# Designing a nanobody against a RelE/ParE family toxin

The target is a type II toxin-antitoxin system RelE/ParE family toxin.

Target sequence: MAELNFHPSIYQEVQEAYSWYEQQAAGLGEVFIGELEAACESIRSLPETWPKFGKRTRRFLLTKFPYAVVYTPSTSTCHVVAVELNRFAVASKPGSFPRDQVD

Starting nanobody, numbered sequentially along the chain: QLQLVETGGGLVKPGGSLRLSCVVSGFWLAFRRMAWVRQAPGKELEWVSDINPVVGKIYYADSVKGRFTISTDNAKNTLYLQMSSLKPEDTAVYYCARKSLSGGGGLDYWGQGTQVTVSS

All structures and effects on binding described here come from a computer model's assessment of the interface, not from measurement.

## Design 1

Q: What happens when the starting nanobody takes A30W+F31K+V55L, in CDR1 and CDR2?

A: The modelled interface deteriorates sharply, and the starting sequence remains the working design. Originally, binder F31 nestles among target F6, Y11, V14, I33 and L36, while binder A30 and V55 rest on target Y11 and Y18, respectively. The mutant cannot be placed reliably. Burying a charged lysine in that hydrophobic patch is a likely cause, though the three mutations are not separated.

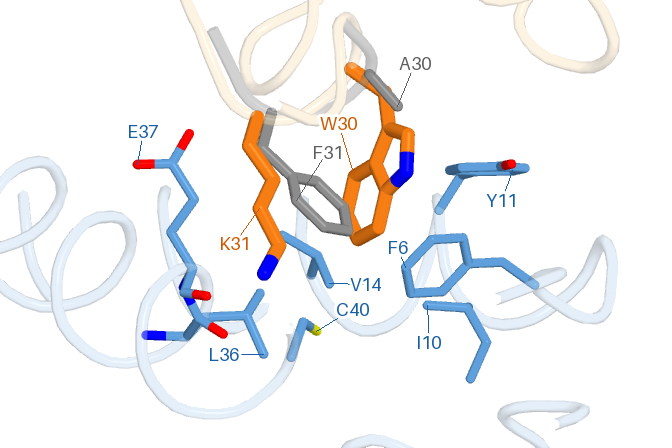
F31K and A30W overlaid on the earlier pose near target F6, Y11 and L36, with old side chains gray, new ones orange and target residues blue. In every panel, a dashed line is a polar contact in that particular model; the description keeps to bonds found in a majority of the models.

## Design 2

Q: How does F31W+G104S, in CDR1 and CDR3, fare?

A: It comes out ahead in the prediction and becomes the working design. Binder W31 keeps all the phenylalanine's partners and also reaches target I10. Binder position 104 makes no lasting contact as glycine or serine. The larger aromatic ring plausibly fills the hydrophobic patch better, although a contribution from serine cannot be excluded.

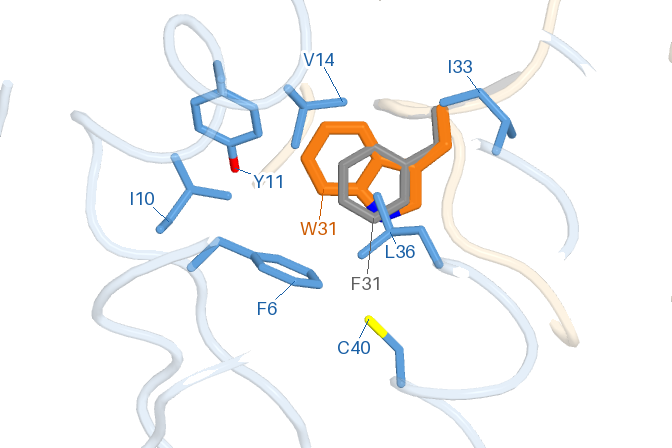
F31W among target F6, I10, Y11, V14, I33 and L36.

## Design 3

Q: What comes of W28V+V54L+S102G, one mutation in each CDR?

A: The modelled interface improves, and all three are carried forward. Binder V28 keeps target F6 but gives up the tryptophan's contacts with L4, C40 and E41. Binder L54 extends the valine's packing on target V14 and Y18 to Q15 and I33. Binder G102 makes a backbone hydrogen bond to target E30, where serine had no stable contact.

Nearby, binder W31 trades target I10 and Y11 for E37 and C40, binder P53 gains a backbone hydrogen bond to target Q15, and binder N52 loses its hydrogen bond to target Y18. The loops seem to resettle together, so no single mutation can take the credit.

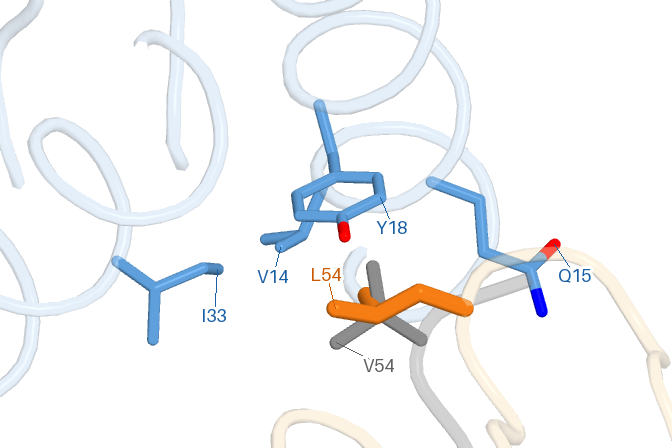
V54L beside target V14, Q15, Y18 and I33.

## Design 4

Q: How does the interface respond to N52D+L54F+V55A, all in CDR2?

A: This design falls far behind in the prediction and is dropped. In the working design, binder L54 lies against the target's helices, V55 packs against target Y18, and binder N52 only grazes that ring. The mutant has no dependable pose. A rigid phenylalanine may crowd the site while alanine withdraws packing, and the aspartate's new charge could also matter.

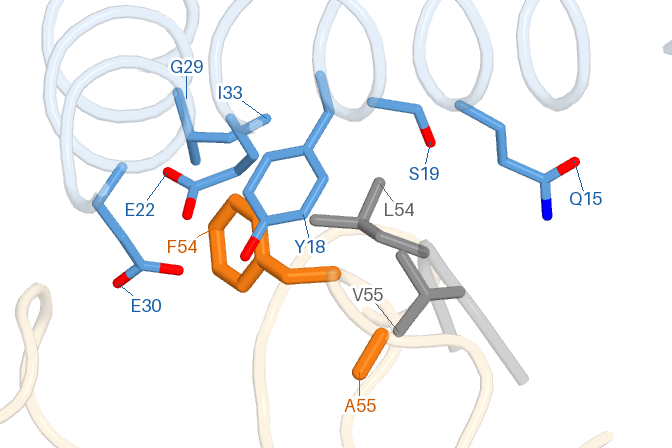
L54F and V55A overlaid on the earlier pose near target Q15, Y18 and I33.

## Design 5

Q: What does L29V+V55K, in CDR1 and CDR2, do?

A: It improves the modelled interface and becomes the working design. Binder position 29 has no regular target partner before or after. Binder K55 lies against target Y18 as valine did, probably using the hydrocarbon part of its side chain. Binder L54 gains a backbone hydrogen bond to target Q15, while binder R33 loses its salt bridge to target E30 and binder L101 its packing on target I33. This mixed exchange does not clearly explain the gain.

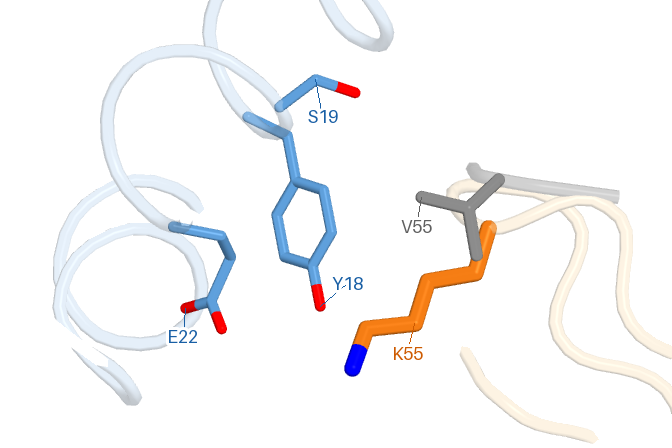
V55K near target Y18, S19 and E22.

## Design 6

Q: What if W31F+L54V restores two starting residues in CDR1 and CDR2?

A: The prediction puts this design far behind, so the working design stands. Binder W31 spans target F6, V14, I33, L36, E37 and C40, and binder L54 covers target Q15, Y18 and I33. With both shortened, the model finds no convincing placement. The current arrangement appears to need the bulk of one or both.

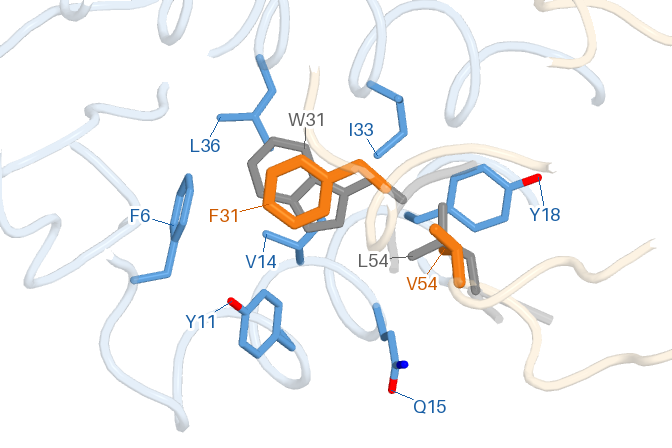
W31F and L54V with target F6, V14, Q15, Y18 and I33.

## Design 7

Q: Where does W31L+L54I+L101F, spread over the three CDRs, land?

A: It lands far behind in the prediction and is discarded. The packing of binder W31 and L54 gives way to an uncertain pose. Binder L101 had only brushed target E30, I33, G34 and E37. All the replacements are hydrophobic, which suggests that size and shape matter too: leucine lacks tryptophan's broad face, and isoleucine branches closer to the backbone than leucine.

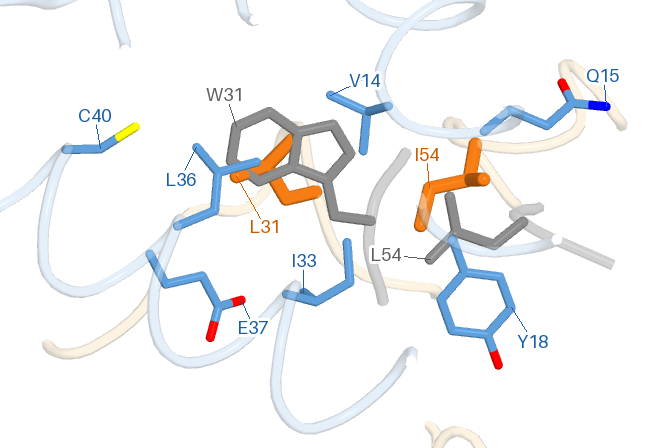
W31L and L54I overlaid on the earlier pose near target V14, Y18, I33 and L36.

## Design 8

Q: What is the effect of K55R+G105N+L107F, in CDR2 and CDR3?

A: The prediction is about level, and the working design is kept. Binder R55 still packs against target Y18, adding a hydrogen bond to it and a salt bridge to target E22. Binder G26 gains a backbone hydrogen bond to target R44, while binder positions 105 and 107 remain without firm contacts. The extra polar bonds bring no evident net benefit, perhaps because they replace similar bonds to water.

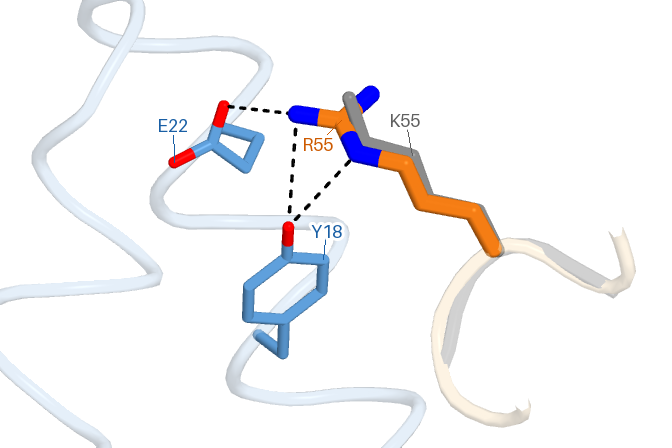
K55R beside target Y18 and E22.

## Design 9

Q: How does A30W in CDR1 do alone?

A: The modelled interface deteriorates, and alanine stays. Binder A30 touches only target Y11, whereas tryptophan also reaches I10 and V14. Binder W31, R33 and P53 gain polar contacts with target E37, E30 and Y11, respectively, but binder framework residue N74 loses its backbone hydrogen bond to target Y11. The bulky ring may disturb the fit around that tyrosine by more than the added contacts repay.

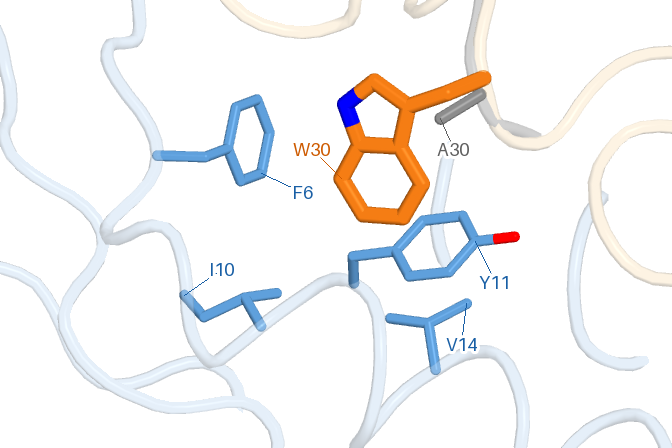
A30W near target F6, I10, Y11 and V14.

## Design 10

Q: What follows from V28I+W31F+S100A, in CDR1 and CDR3?

A: The modelled interface deteriorates greatly, and none is kept. Binder I28 adds target C40 to its contact with F6, and binder position 100 remains unengaged. Binder F31 picks up target Y11 but lets go of I33, E37 and C40. Binder R32 gains packing on target E37, and binder N74 loses its hydrogen bond to target Y11. The smaller ring at position 31 is a plausible cause, though it is not isolated here.

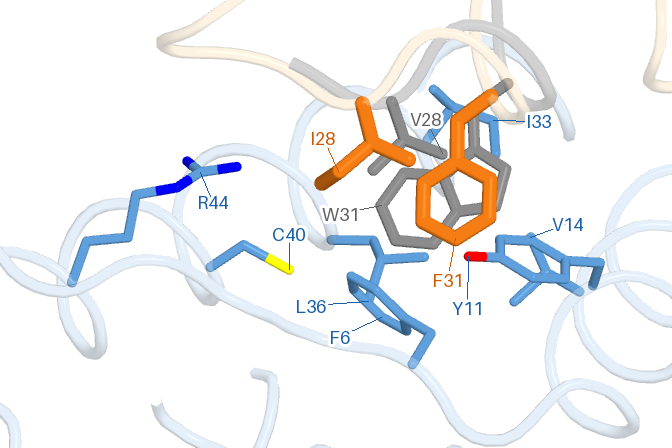
W31F and V28I with target F6, Y11, V14, L36 and C40.

## Design 11

Q: What does K57T in CDR2 bring?

A: It comes out roughly even in the prediction, so the working design retains lysine. Neither side chain holds a contact with the target, which fits the lack of effect.

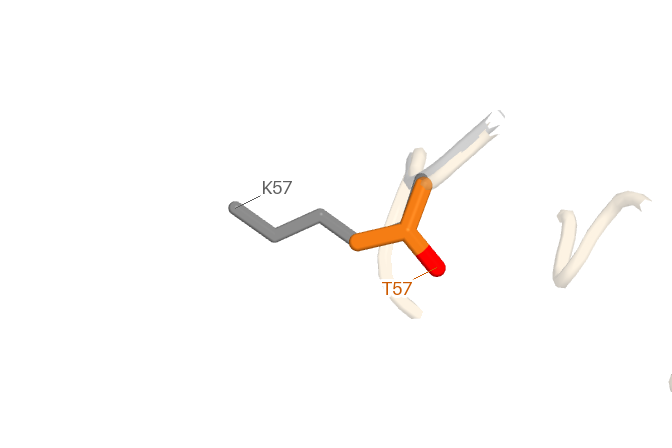
K57T, with no target residue close enough to draw.

## Design 12

Q: How does F27D+L54H, in CDR1 and CDR2, compare?

A: It comes out far behind in the prediction and is set aside. Binder F27 only skims target E37 and R44, whereas binder L54 is well seated against target Q15, Y18 and I33. No trustworthy pose emerges for the mutant. Polar histidine may suit the leucine's site poorly, or aspartate may unsettle CDR1.

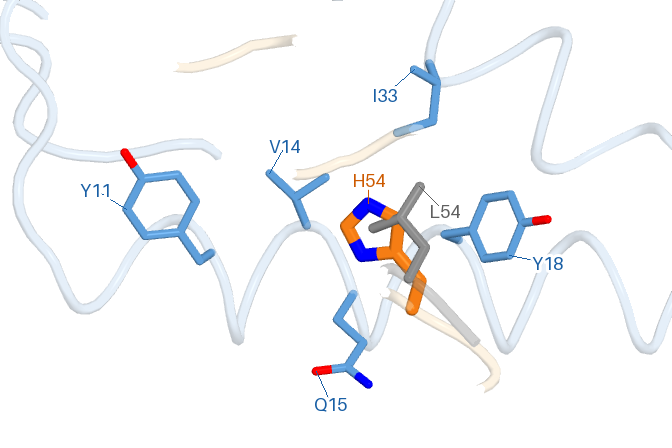
L54H near target V14, Q15, Y18 and I33.

## Design 13

Q: What does K99H in CDR3 bring?

A: The modelled interface improves, and H99 joins the working design. Neither lysine nor histidine consistently touches the target, so the contacts do not explain the result. An indirect effect on the loop's shape or charge is possible.

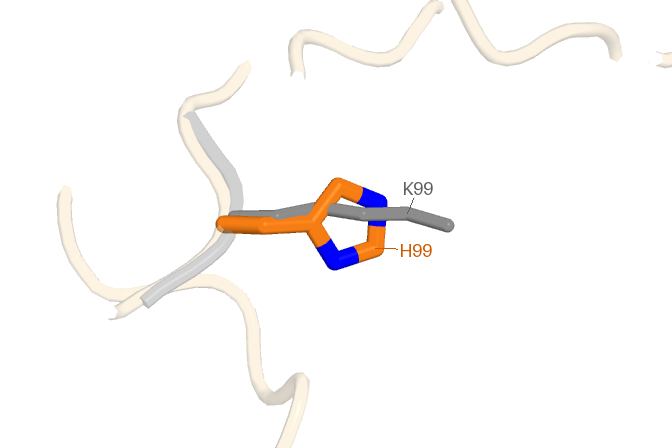
K99H, with no target residue near enough to be shown.

## Design 14

Q: What happens with G26N+V28Y+A30S, all in CDR1?

A: This design comes out behind in the prediction and is not adopted. Binder N26 hydrogen-bonds to target R44, which glycine scarcely reached. Binder Y28 and S30 keep their predecessors' contacts with target F6 and Y11, respectively. No lost contact accounts for the setback, though small nonpolar side chains may sit better against these two rings.

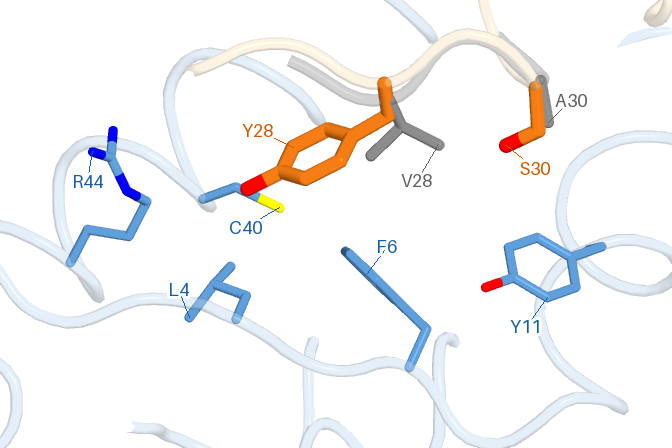
V28Y and A30S near target F6, Y11 and C40.

## Design 15

Q: How does W31V+K55I+L101R, one mutation in each CDR, turn out?

A: The modelled interface deteriorates severely, leaving the working design unchanged. Beforehand, binder W31 fills the hydrophobic patch, K55 rests on target Y18, and binder L101 meets target E30. Arginine could in principle pair with that glutamate, but there is no reliable pose to show it. Valine probably leaves much of the tryptophan's space empty, although the other mutations may share the blame.

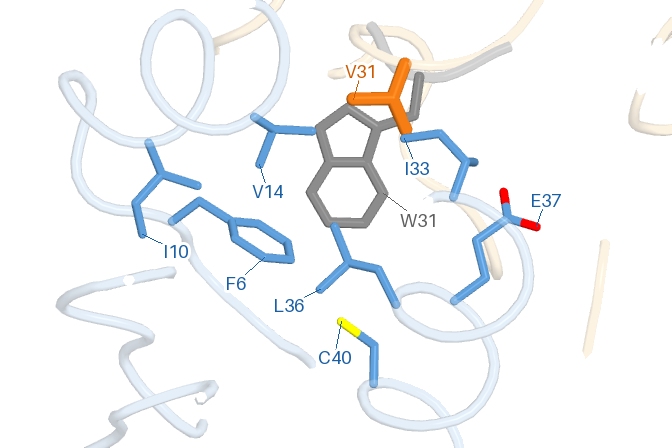
W31V overlaid on the earlier pose among target F6, V14, I33, L36 and C40.

## Design 16

Q: How does W31F in CDR1 do alone?

A: It trails far behind in the prediction, and tryptophan stays. Binder F31 retains target F6, V14, I33 and L36 and gains Y11, but no longer reaches E37 or C40. Binder L54 also loses its backbone hydrogen bond to target Q15. This isolates the importance of position 31: the larger ring seems to bridge the patch and help keep CDR2 seated.

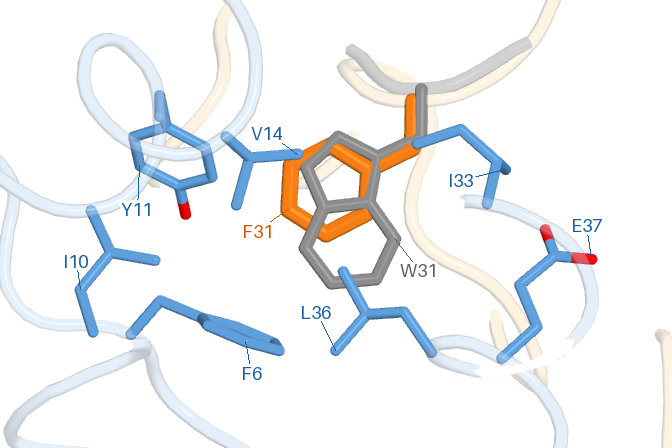
W31F among target F6, Y11, V14, I33, L36 and E37.

## Design 17

Q: What results from W31V+R32L, neighbours in CDR1?

A: The modelled interface deteriorates steeply, and both are rejected. In the working design, binder R32 lies along target E37 and forms a salt bridge with it, next to binder W31. The mutant cannot be positioned with confidence. Leucine cannot make that salt bridge and valine offers far less surface than tryptophan, so both losses may contribute.

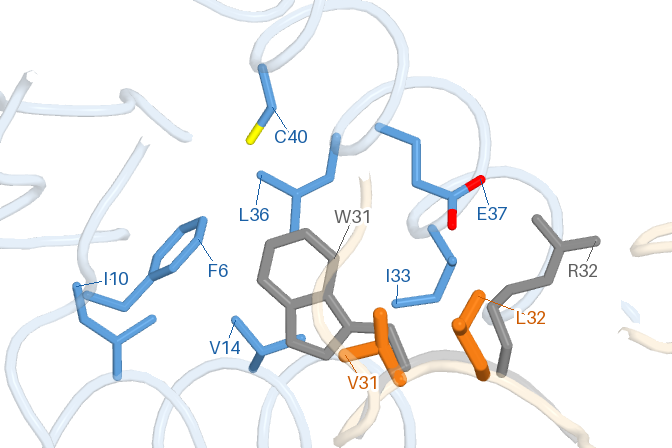
W31V and R32L overlaid on the earlier pose near target F6, I33, E37 and C40.

## The final design

Design 13 is the best overall. It carries W28V+L29V+F31W+V54L+V55K+K99H+S102G+G104S and comes out far ahead of the start in the prediction, with a confidently modelled interface.

Final sequence: QLQLVETGGGLVKPGGSLRLSCVVSGFVVAWRRMAWVRQAPGKELEWVSDINPLKGKIYYADSVKGRFTISTDNAKNTLYLQMSSLKPEDTAVYYCARHSLGGSGGLDYWGQGTQVTVSS

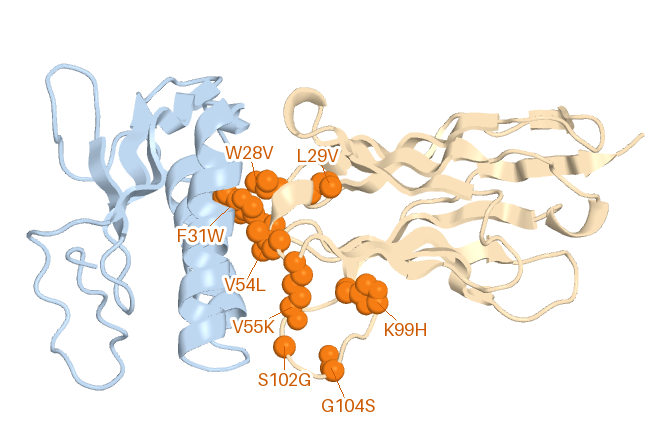
The whole final complex, with the target pale blue, the binder pale orange and side chains that differ from the start as orange spheres.

## What this target wants from a binder

Above all, the predictions favor tryptophan at binder position 31, set between target F6 on a strand and V14, I33, L36, E37 and C40 on helices. Around it, they favor small nonpolar residues, binder V28 on target F6 and binder A30 on target Y11, with binder R32 paired to target E37.

In CDR2, the favored arrangement has L54 packed against target Q15, Y18 and I33, and the backbones of binder P53 and L54 hydrogen-bonded to target Q15. A long lysine or arginine at binder position 55 lies against target Y18. Binder L101 and the backbone of G102 meet target E30, while framework N74 and Q1 touch target Y11 and M1, respectively. Histidine is favored at binder position 99 without any stable contact.

The predictions disfavor shrinking binder W31, even to phenylalanine, and placing tryptophan at position 30. Every design that replaces binder L54 also falls far behind, though always alongside other mutations. Additional hydrogen bonds and salt bridges do not reliably improve the modelled interface, which appears to depend more on a close hydrophobic fit.